# A nanobody on the helical face of a colicin immunity protein

The starting design was a 124-residue nanobody, modelled against a largely helical face of a colicin immunity protein and using framework residues as well as all three CDRs.

Target sequence: MADYNSFVLEAIKIIFADNNKEFIKEICEPLINILCIEEYYSATGIYNYDDADEQTELLKNALRDYKMAH

Starting nanobody: DVQLVESGGGLVQPGGSLRLSCAASGFTSRILAMGWFRQAPGKEREFIGAIILSVGSTYYAVSEKGRFTISRDNSKNTLYLQMNSLRPEDTAVYYCAAFEVYDDGSDFGVKTYWGQGTLVTVSS

A model of the two together, with the target as the first chain:
């Protein structure tokens, strides 16, 4: 329940604190997509597992790249 | 443009509670999230927690687990921070923030809006 939330939490902290467009776009896009998947699930009961896995991996990679550059 | 005004800070005894408010004006549909931060003298600004506006999900820094609660009143565009079991180390200026994302497919932008802060002093 909470473990993918750690990546979401880390992304939220970064986007508030740092407006560097190069890394923020790479973080924001998968974050927004994850949130859209959650909203769709909340509204319909349909959860797209493959899409969620893909976006989570993109978010993890973006966070790793951000940490390496900072 | 979004403007954020915090209120509700003051002097409180250890173990006490305090509710901070953040009144937002100029709010747009592009605001993805709102959050609370704090900054104690001589320290870096510290993330407390955030709420995602589209779904209402809340996320909290691990260090604040269980003591602080974020909520909002959509009808008044107001974000709240309920702080319980306050300790002297919670003494800080508390800031409200809003995060805007603009993406029309060809142009991408982000912007963080900050309030002026409200001081919370926890002291016996």
């Amino acid at each position: 329940m909470a473990d993918y939330n750690s990546f979401v939490l880390e992304a939220i902290k970064i986007i508030f604190a740092d407006n560097n467009k190069e890394f923020i776009k790479e973080i924001c896009e998968p974050l927004i997509n994850i949130l859209c998947i959650e909203e769709y699930y909340s509204a319909t009961g349909i959860y797209n597992y493959d899409d969620a896995d893909e976006q989570t991996e993109l978010l993890k990679n973006a966070l790793r790249d951000y940490k390496m550059a900072h | 443009d979004v403007q954020l005004v915090e209120s509700g800070g003051g002097l409180v005894q250890p173990g006490g509670s305090l509710r901070l408010s953040c009144a937002a004006s100029g709010f747009t549909s592009r605001i993805l999230a709102m959050g609370w931060f704090r900054q104690a003298p001589g320290k870096e600004r510290e993330f407390i927690g955030a709420i995602i506006l589209s779904v209402g999900s809340t996320y909290y820094a691990v260090s604040e687990k269980g003591r602080f609660t974020i909520s909002r009143d959509n009808s008044k565009n107001t974000l709240y921070l309920q702080m319980n079991s306050l300790r002297p180390e919670d003494t800080a200026v508390y800031y409200c923030a809003a995060f805007e994302v603009y993406d029309d497919g060809s142009d991408f932008g982000v912007k963080t809006y900050w309030g002026q802060g409200t001081l919370v002093t926890v002291s016996s």

The structures and the direction of every change in binding came from computation, and none was checked by experiment. Numbering runs sequentially along each chain and follows no antibody scheme.

Target Phe16 sat among the nanobody's Ala33, Phe37, Ala97, Phe99 and Thr112. On one side, binder Phe47 and Tyr59 covered the target helix carrying Val8, Leu9 and Ile12, while CDR2 reached target Leu35 and Glu39. On the other, CDR3 lay along target Ile24, Lys25, Cys28 and Ile32. Each round made one swap in the nanobody and was judged against the parent sequence, meaning the best design up to that point.

## CDR1 and the base of CDR3

In round 1, Ala33Ile was predicted to be advantageous and entered the parent sequence. Alanine at this CDR1 position had touched only target Phe16. Isoleucine kept that contact and also reached target Ile12, which binder Ile52 no longer touched. The branched side chain probably filled spare room between two hydrophobic residues one helical turn apart.

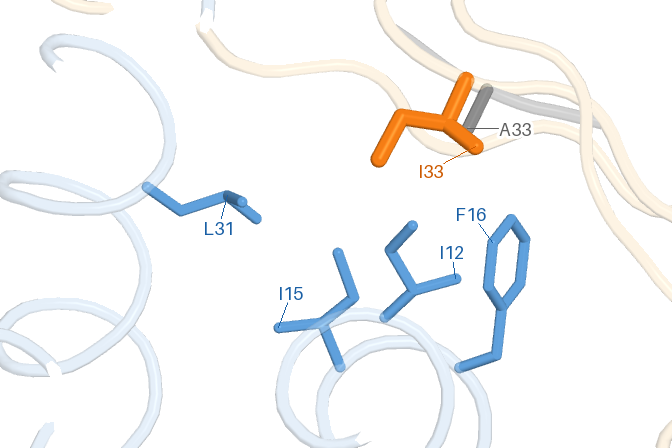
Ala33Ile, with the old side chain in gray, the new one in orange, and target Ile12, Ile15, Phe16 and Leu31 in blue. Only one of the repeated predictions is pictured each time, with dashes for its possible hydrogen bonds; the discussion ignores those that don't recur across predictions.

Met34Phe, in round 2, ranked about level with the parent sequence and was not kept. Neither side chain made a lasting contact with the target. Elsewhere, binder Arg30 gained a salt bridge to target Glu39, while CDR3 gave up contacts with target Ile24 and Lys25.

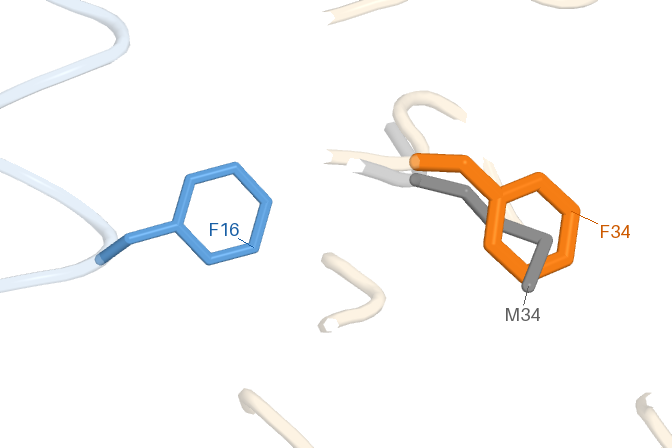
Met34Phe, shown with target Phe16.

Round 3 tried Ala98Val, which left predicted affinity essentially unchanged, so alanine stayed. Both residues only grazed target Phe16 from the base of CDR3, so the added hydrophobic bulk apparently had little to bury.

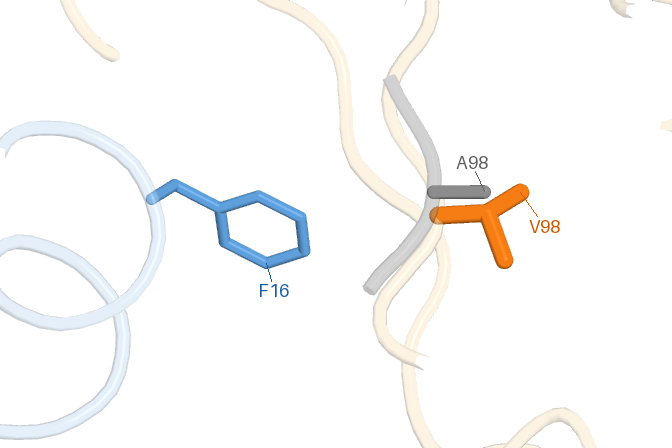
Ala98Val, shown with target Phe16.

## CDR3 beside target Cys28

Phe108Leu was predicted to be tolerated in round 4, without a gain, and was set aside. Phenylalanine had rested against target Lys25 and Cys28. Leucine lay against target Cys28, Glu29 and Ile32, with a backbone hydrogen bond to Lys25. It looked like an even exchange of contacts along the helix.

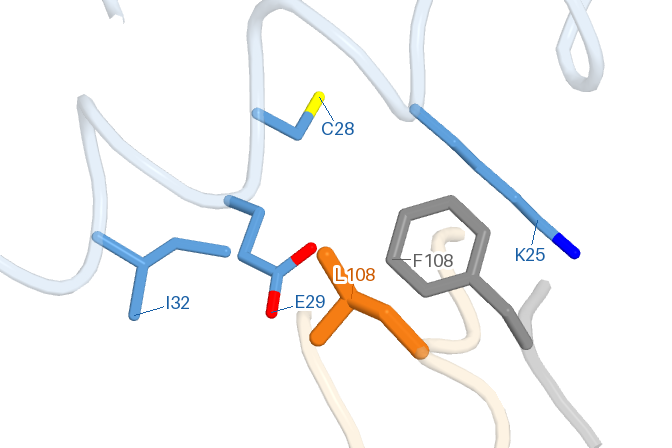
Phe108Leu beside target Lys25, Cys28, Glu29 and Ile32.

## The pocket around target Phe16 and the CDR2 rim

Round 5 brought Gly35Trp, which ranked far worse and was rejected. Glycine had just brushed target Phe16, and with tryptophan the nanobody could not be placed reliably. There were thus no new contacts to interpret, but an indole here may have taken the space that Phe16 needed.

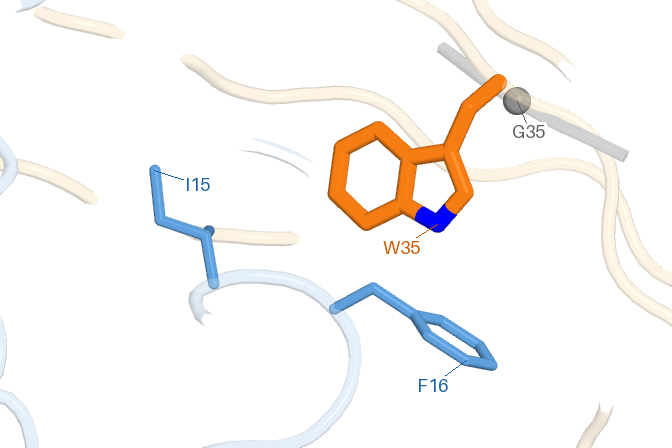
Gly35Trp, shown with target Ile15 and Phe16.

With Ile33Phe in round 6, predicted affinity decreased, and isoleucine was retained. The ring preserved the contacts with target Ile12 and Phe16 and added Ile15, so the contacts alone did not explain the loss. A rigid aromatic side chain may have fitted this space less comfortably than a branched aliphatic one.

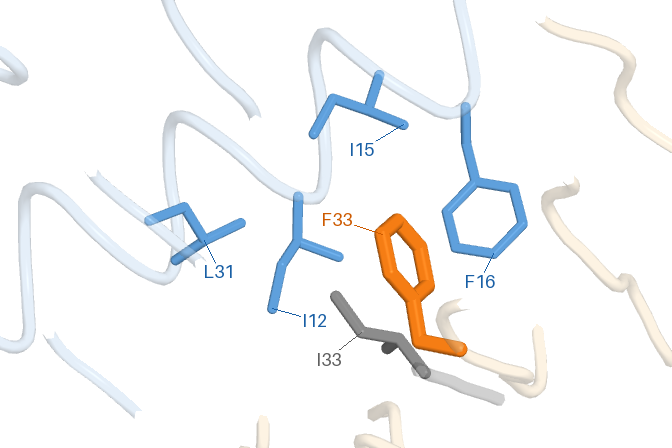
Ile33Phe among target Ile12, Ile15, Phe16 and Leu31.

Ser54Arg, in round 7, was expected neither to help nor to hurt and was not carried forward. The CDR2 serine had sat against target Glu39, whereas arginine only skimmed target Ile32, Cys36 and Glu39. Although the charges were complementary, no salt bridge formed.

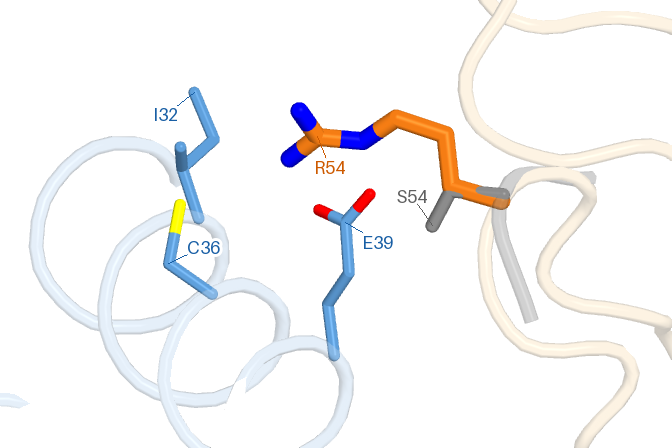
Ser54Arg, shown with target Ile32, Cys36 and Glu39.

In round 8, Ala98Met ranked much like the parent sequence, which was retained. Methionine engaged target Phe16 no more than alanine had. A hydrogen bond appeared between binder Tyr59 and target Glu38, and a salt bridge between binder Asp107 and target Lys25, without a net benefit.

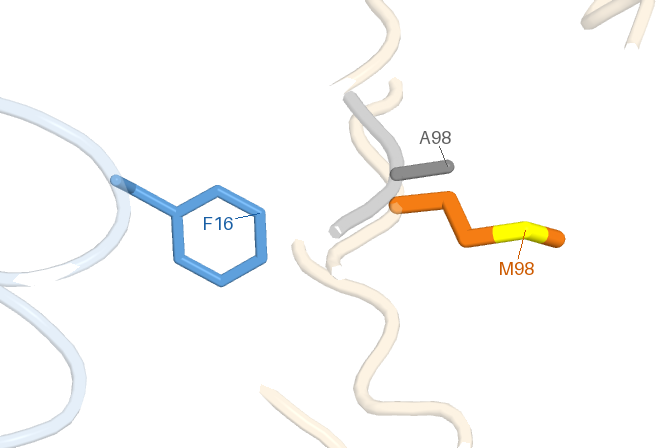
Ala98Met, shown with target Phe16.

Ile33Trp, in round 9, was predicted to be severely damaging and was discarded. Isoleucine had nestled against target Ile12 and Phe16, but tryptophan gave no trustworthy binding arrangement. The series suggested a space of limited size, which alanine underfilled, isoleucine suited, and the aromatics increasingly crowded.

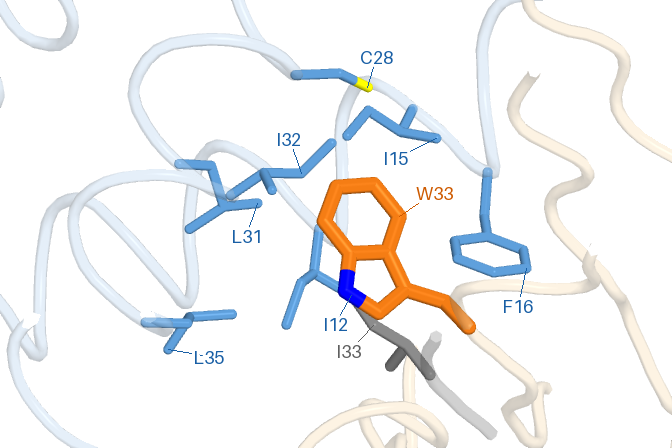
Ile33Trp, shown with target residues including Ile12, Ile15, Phe16 and Leu35.

Round 10 tested Ser54Leu, and predicted affinity hardly moved, so serine remained. Leucine leaned on target Glu39 as serine had. With both arginine and leucine making little difference, this rim position seemed permissive.

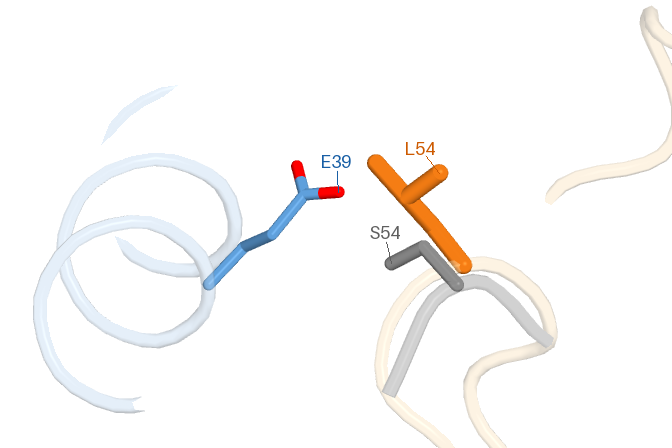
Ser54Leu beside target Glu39.

## CDR3 from target Phe16 to the adjoining helix

Val101Tyr made no appreciable difference to the ranking in round 11 and was not kept. Valine had touched target Ile32, and tyrosine extended to Cys28 as well. Binder Phe108 lost its own contact with that cysteine, so one ring may simply have replaced another.

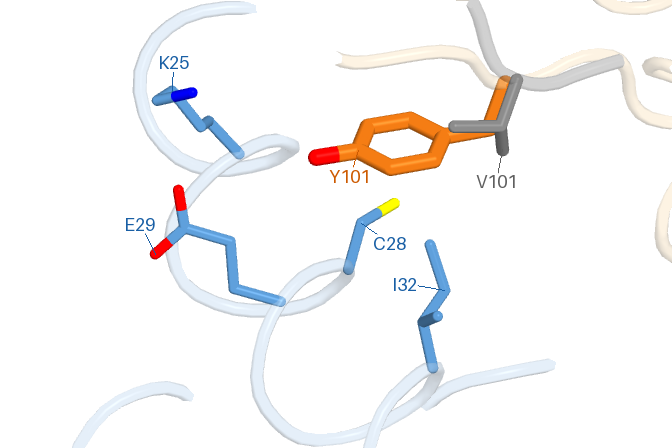
Val101Tyr, shown with target Lys25, Cys28, Glu29 and Ile32.

In round 12, Ala97Trp was predicted to be tolerated but no better, leaving the parent sequence unchanged. Tryptophan kept alanine's contact with target Phe16 and reached Ile12, while binder Ile33 exchanged target Phe16 for Leu35. The pocket seemed able to accommodate bulk here by redistributing its contacts.

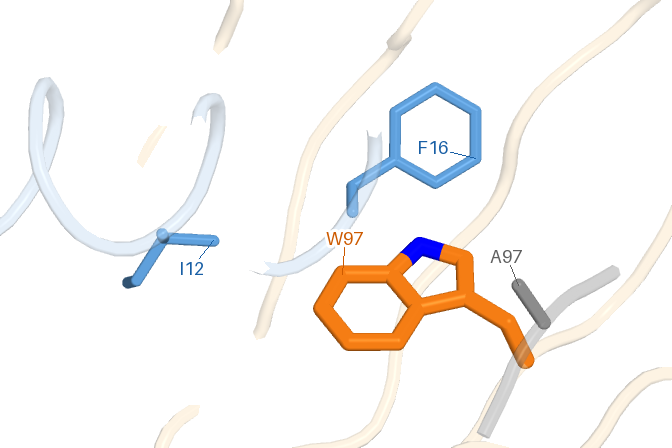
Ala97Trp beside target Ile12 and Phe16.

Ala98Leu, in round 13, ranked about the same and was set aside. Like alanine, valine and methionine, leucine made only glancing contact with target Phe16. Position 98 probably directed its side chain away from the useful surface.

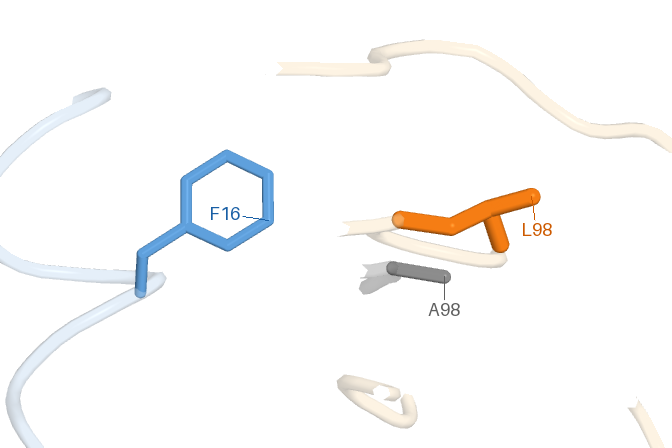
Ala98Leu, shown with target Phe16.

Round 14 introduced Val110Phe, which increased predicted affinity and joined Ile33 in the parent sequence. Valine had touched target Ile24. Phenylalanine lay across target Lys25 and Cys28 and made a backbone hydrogen bond to Lys21. Binder Phe108 ceded its contacts with target Lys25 and Cys28, while binder Phe99 reached target Ile32, binder Ile33 reached target Leu35, and binder Arg30 paired with target Glu39. An aromatic ring suits a surface made of cysteine and the aliphatic stem of lysine, although the wider resettling may also have contributed.

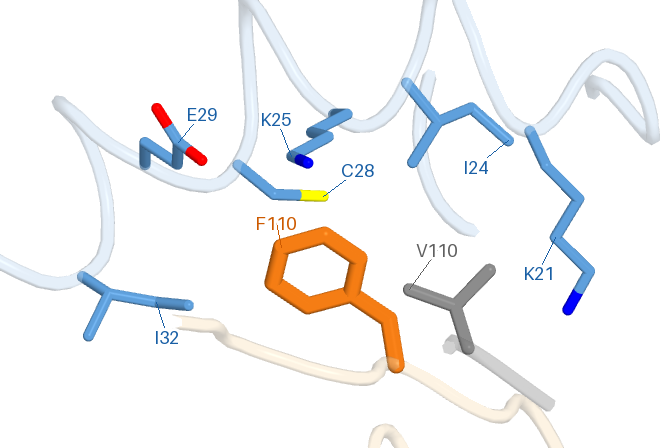
Val110Phe along target Lys21, Ile24, Lys25, Cys28, Glu29 and Ile32.

In round 15, Phe110Asp was expected to hurt badly and was rejected. Aspartate held none of the ring's contacts, and binder Ile33 and Phe99 lost their recently gained ones. Even with target lysines close by, a short carboxylate appeared to be a poor substitute for nonpolar coverage.

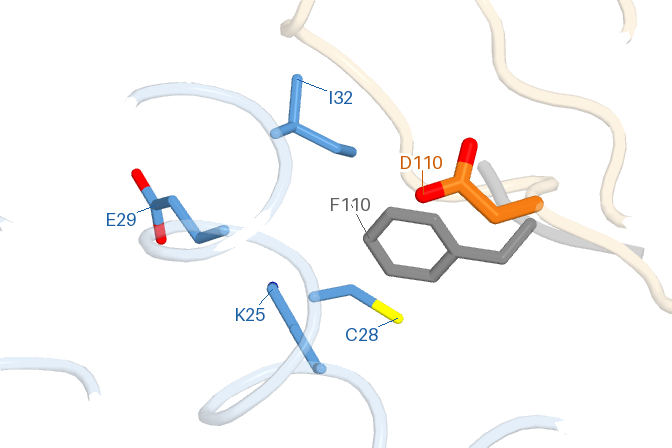
Phe110Asp, shown with target Lys25, Cys28, Glu29 and Ile32.

Lys111Glu ranked better in round 16 and was carried into the parent sequence. The binder's lysine had scarcely met target Lys21, whereas glutamate formed a salt bridge with it. Replacing a like charge with an opposite one was the likely source of the gain.

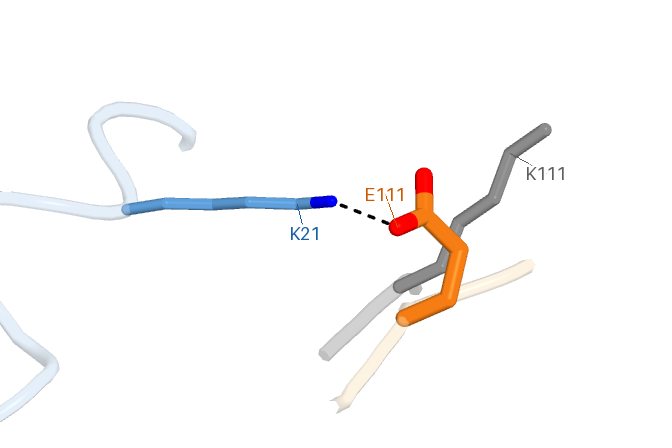
Lys111Glu beside target Lys21.

With Phe110Trp in round 17, predicted affinity stayed about level, and phenylalanine was kept. In this parent sequence, Phe110 covered target Lys21, Ile24, Lys25 and Cys28. Tryptophan retained the latter pair and the backbone hydrogen bond to Lys21, while binder Asp107 lost a salt bridge to target Lys25. Unlike position 33, this site seemed open enough for either ring.

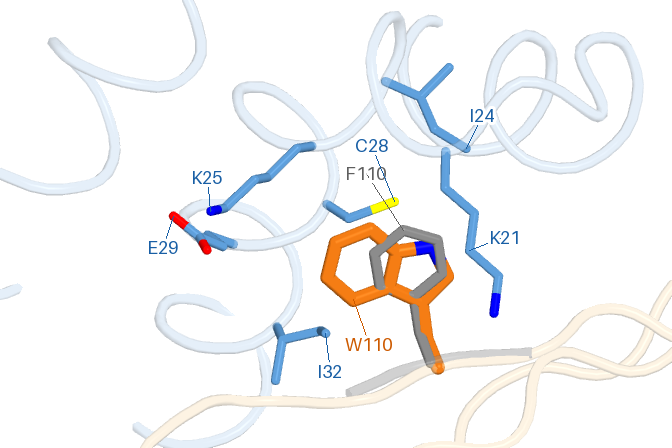
Phe110Trp along target Lys21, Ile24, Lys25, Cys28, Glu29 and Ile32.

## CDR1 opposite target Glu39

Arg30Gly, in round 18, sharply decreased predicted affinity and was discarded. Arginine's salt bridge to target Glu39 vanished, glycine made no lasting contact, and binder Leu32 and Phe99 both came away from target Ile32. The same bridge had appeared in several neutral rounds, so it may not account for the whole effect. Glycine could also have loosened CDR1.

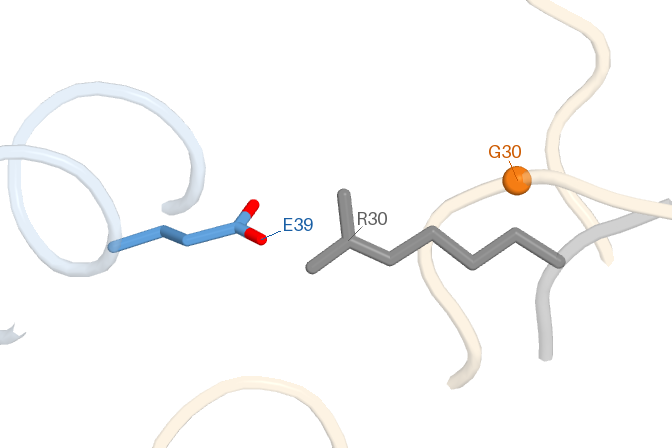
Arg30Gly, shown with target Glu39.

## The interface as a whole

The best design was Ala33Ile/Val110Phe/Lys111Glu, which ranked far better than the starting nanobody and had a confidently predicted interface.

Final nanobody: DVQLVESGGGLVQPGGSLRLSCAASGFTSRILIMGWFRQAPGKEREFIGAIILSVGSTYYAVSEKGRFTISRDNSKNTLYLQMNSLRPEDTAVYYCAAFEVYDDGSDFGFETYWGQGTLVTVSS

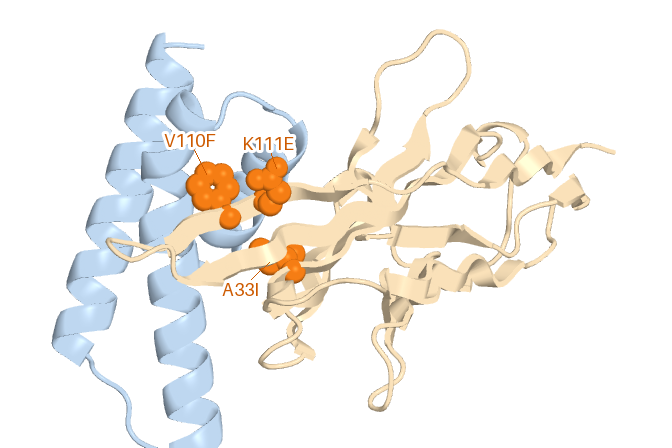
The final complex, with the target in pale blue, the nanobody in pale orange, and the side chains from Ala33Ile/Val110Phe/Lys111Glu as orange spheres.

The predictions favored a closely fitted hydrophobic core around target Ile12 and Phe16, supplied mainly by binder Ile33, Phe37, Phe47, Tyr59, Phe99 and Trp114. Of the residues tried, a medium-sized aliphatic side chain did best at binder position 33, and an aromatic one at 110, over target Lys25 and Cys28. At the edges, the predictions favored complementary charges, with binder Arg30 facing target Glu39 and binder Glu111 facing target Lys21.

The swaps tried at binder positions 34, 54, 97, 98, 101 and 108 offered no predicted gain, even when they added contacts. The choices to avoid, on these predictions, were aromatic bulk at 33, tryptophan in place of Gly35, aspartate at 110, and glycine in place of Arg30.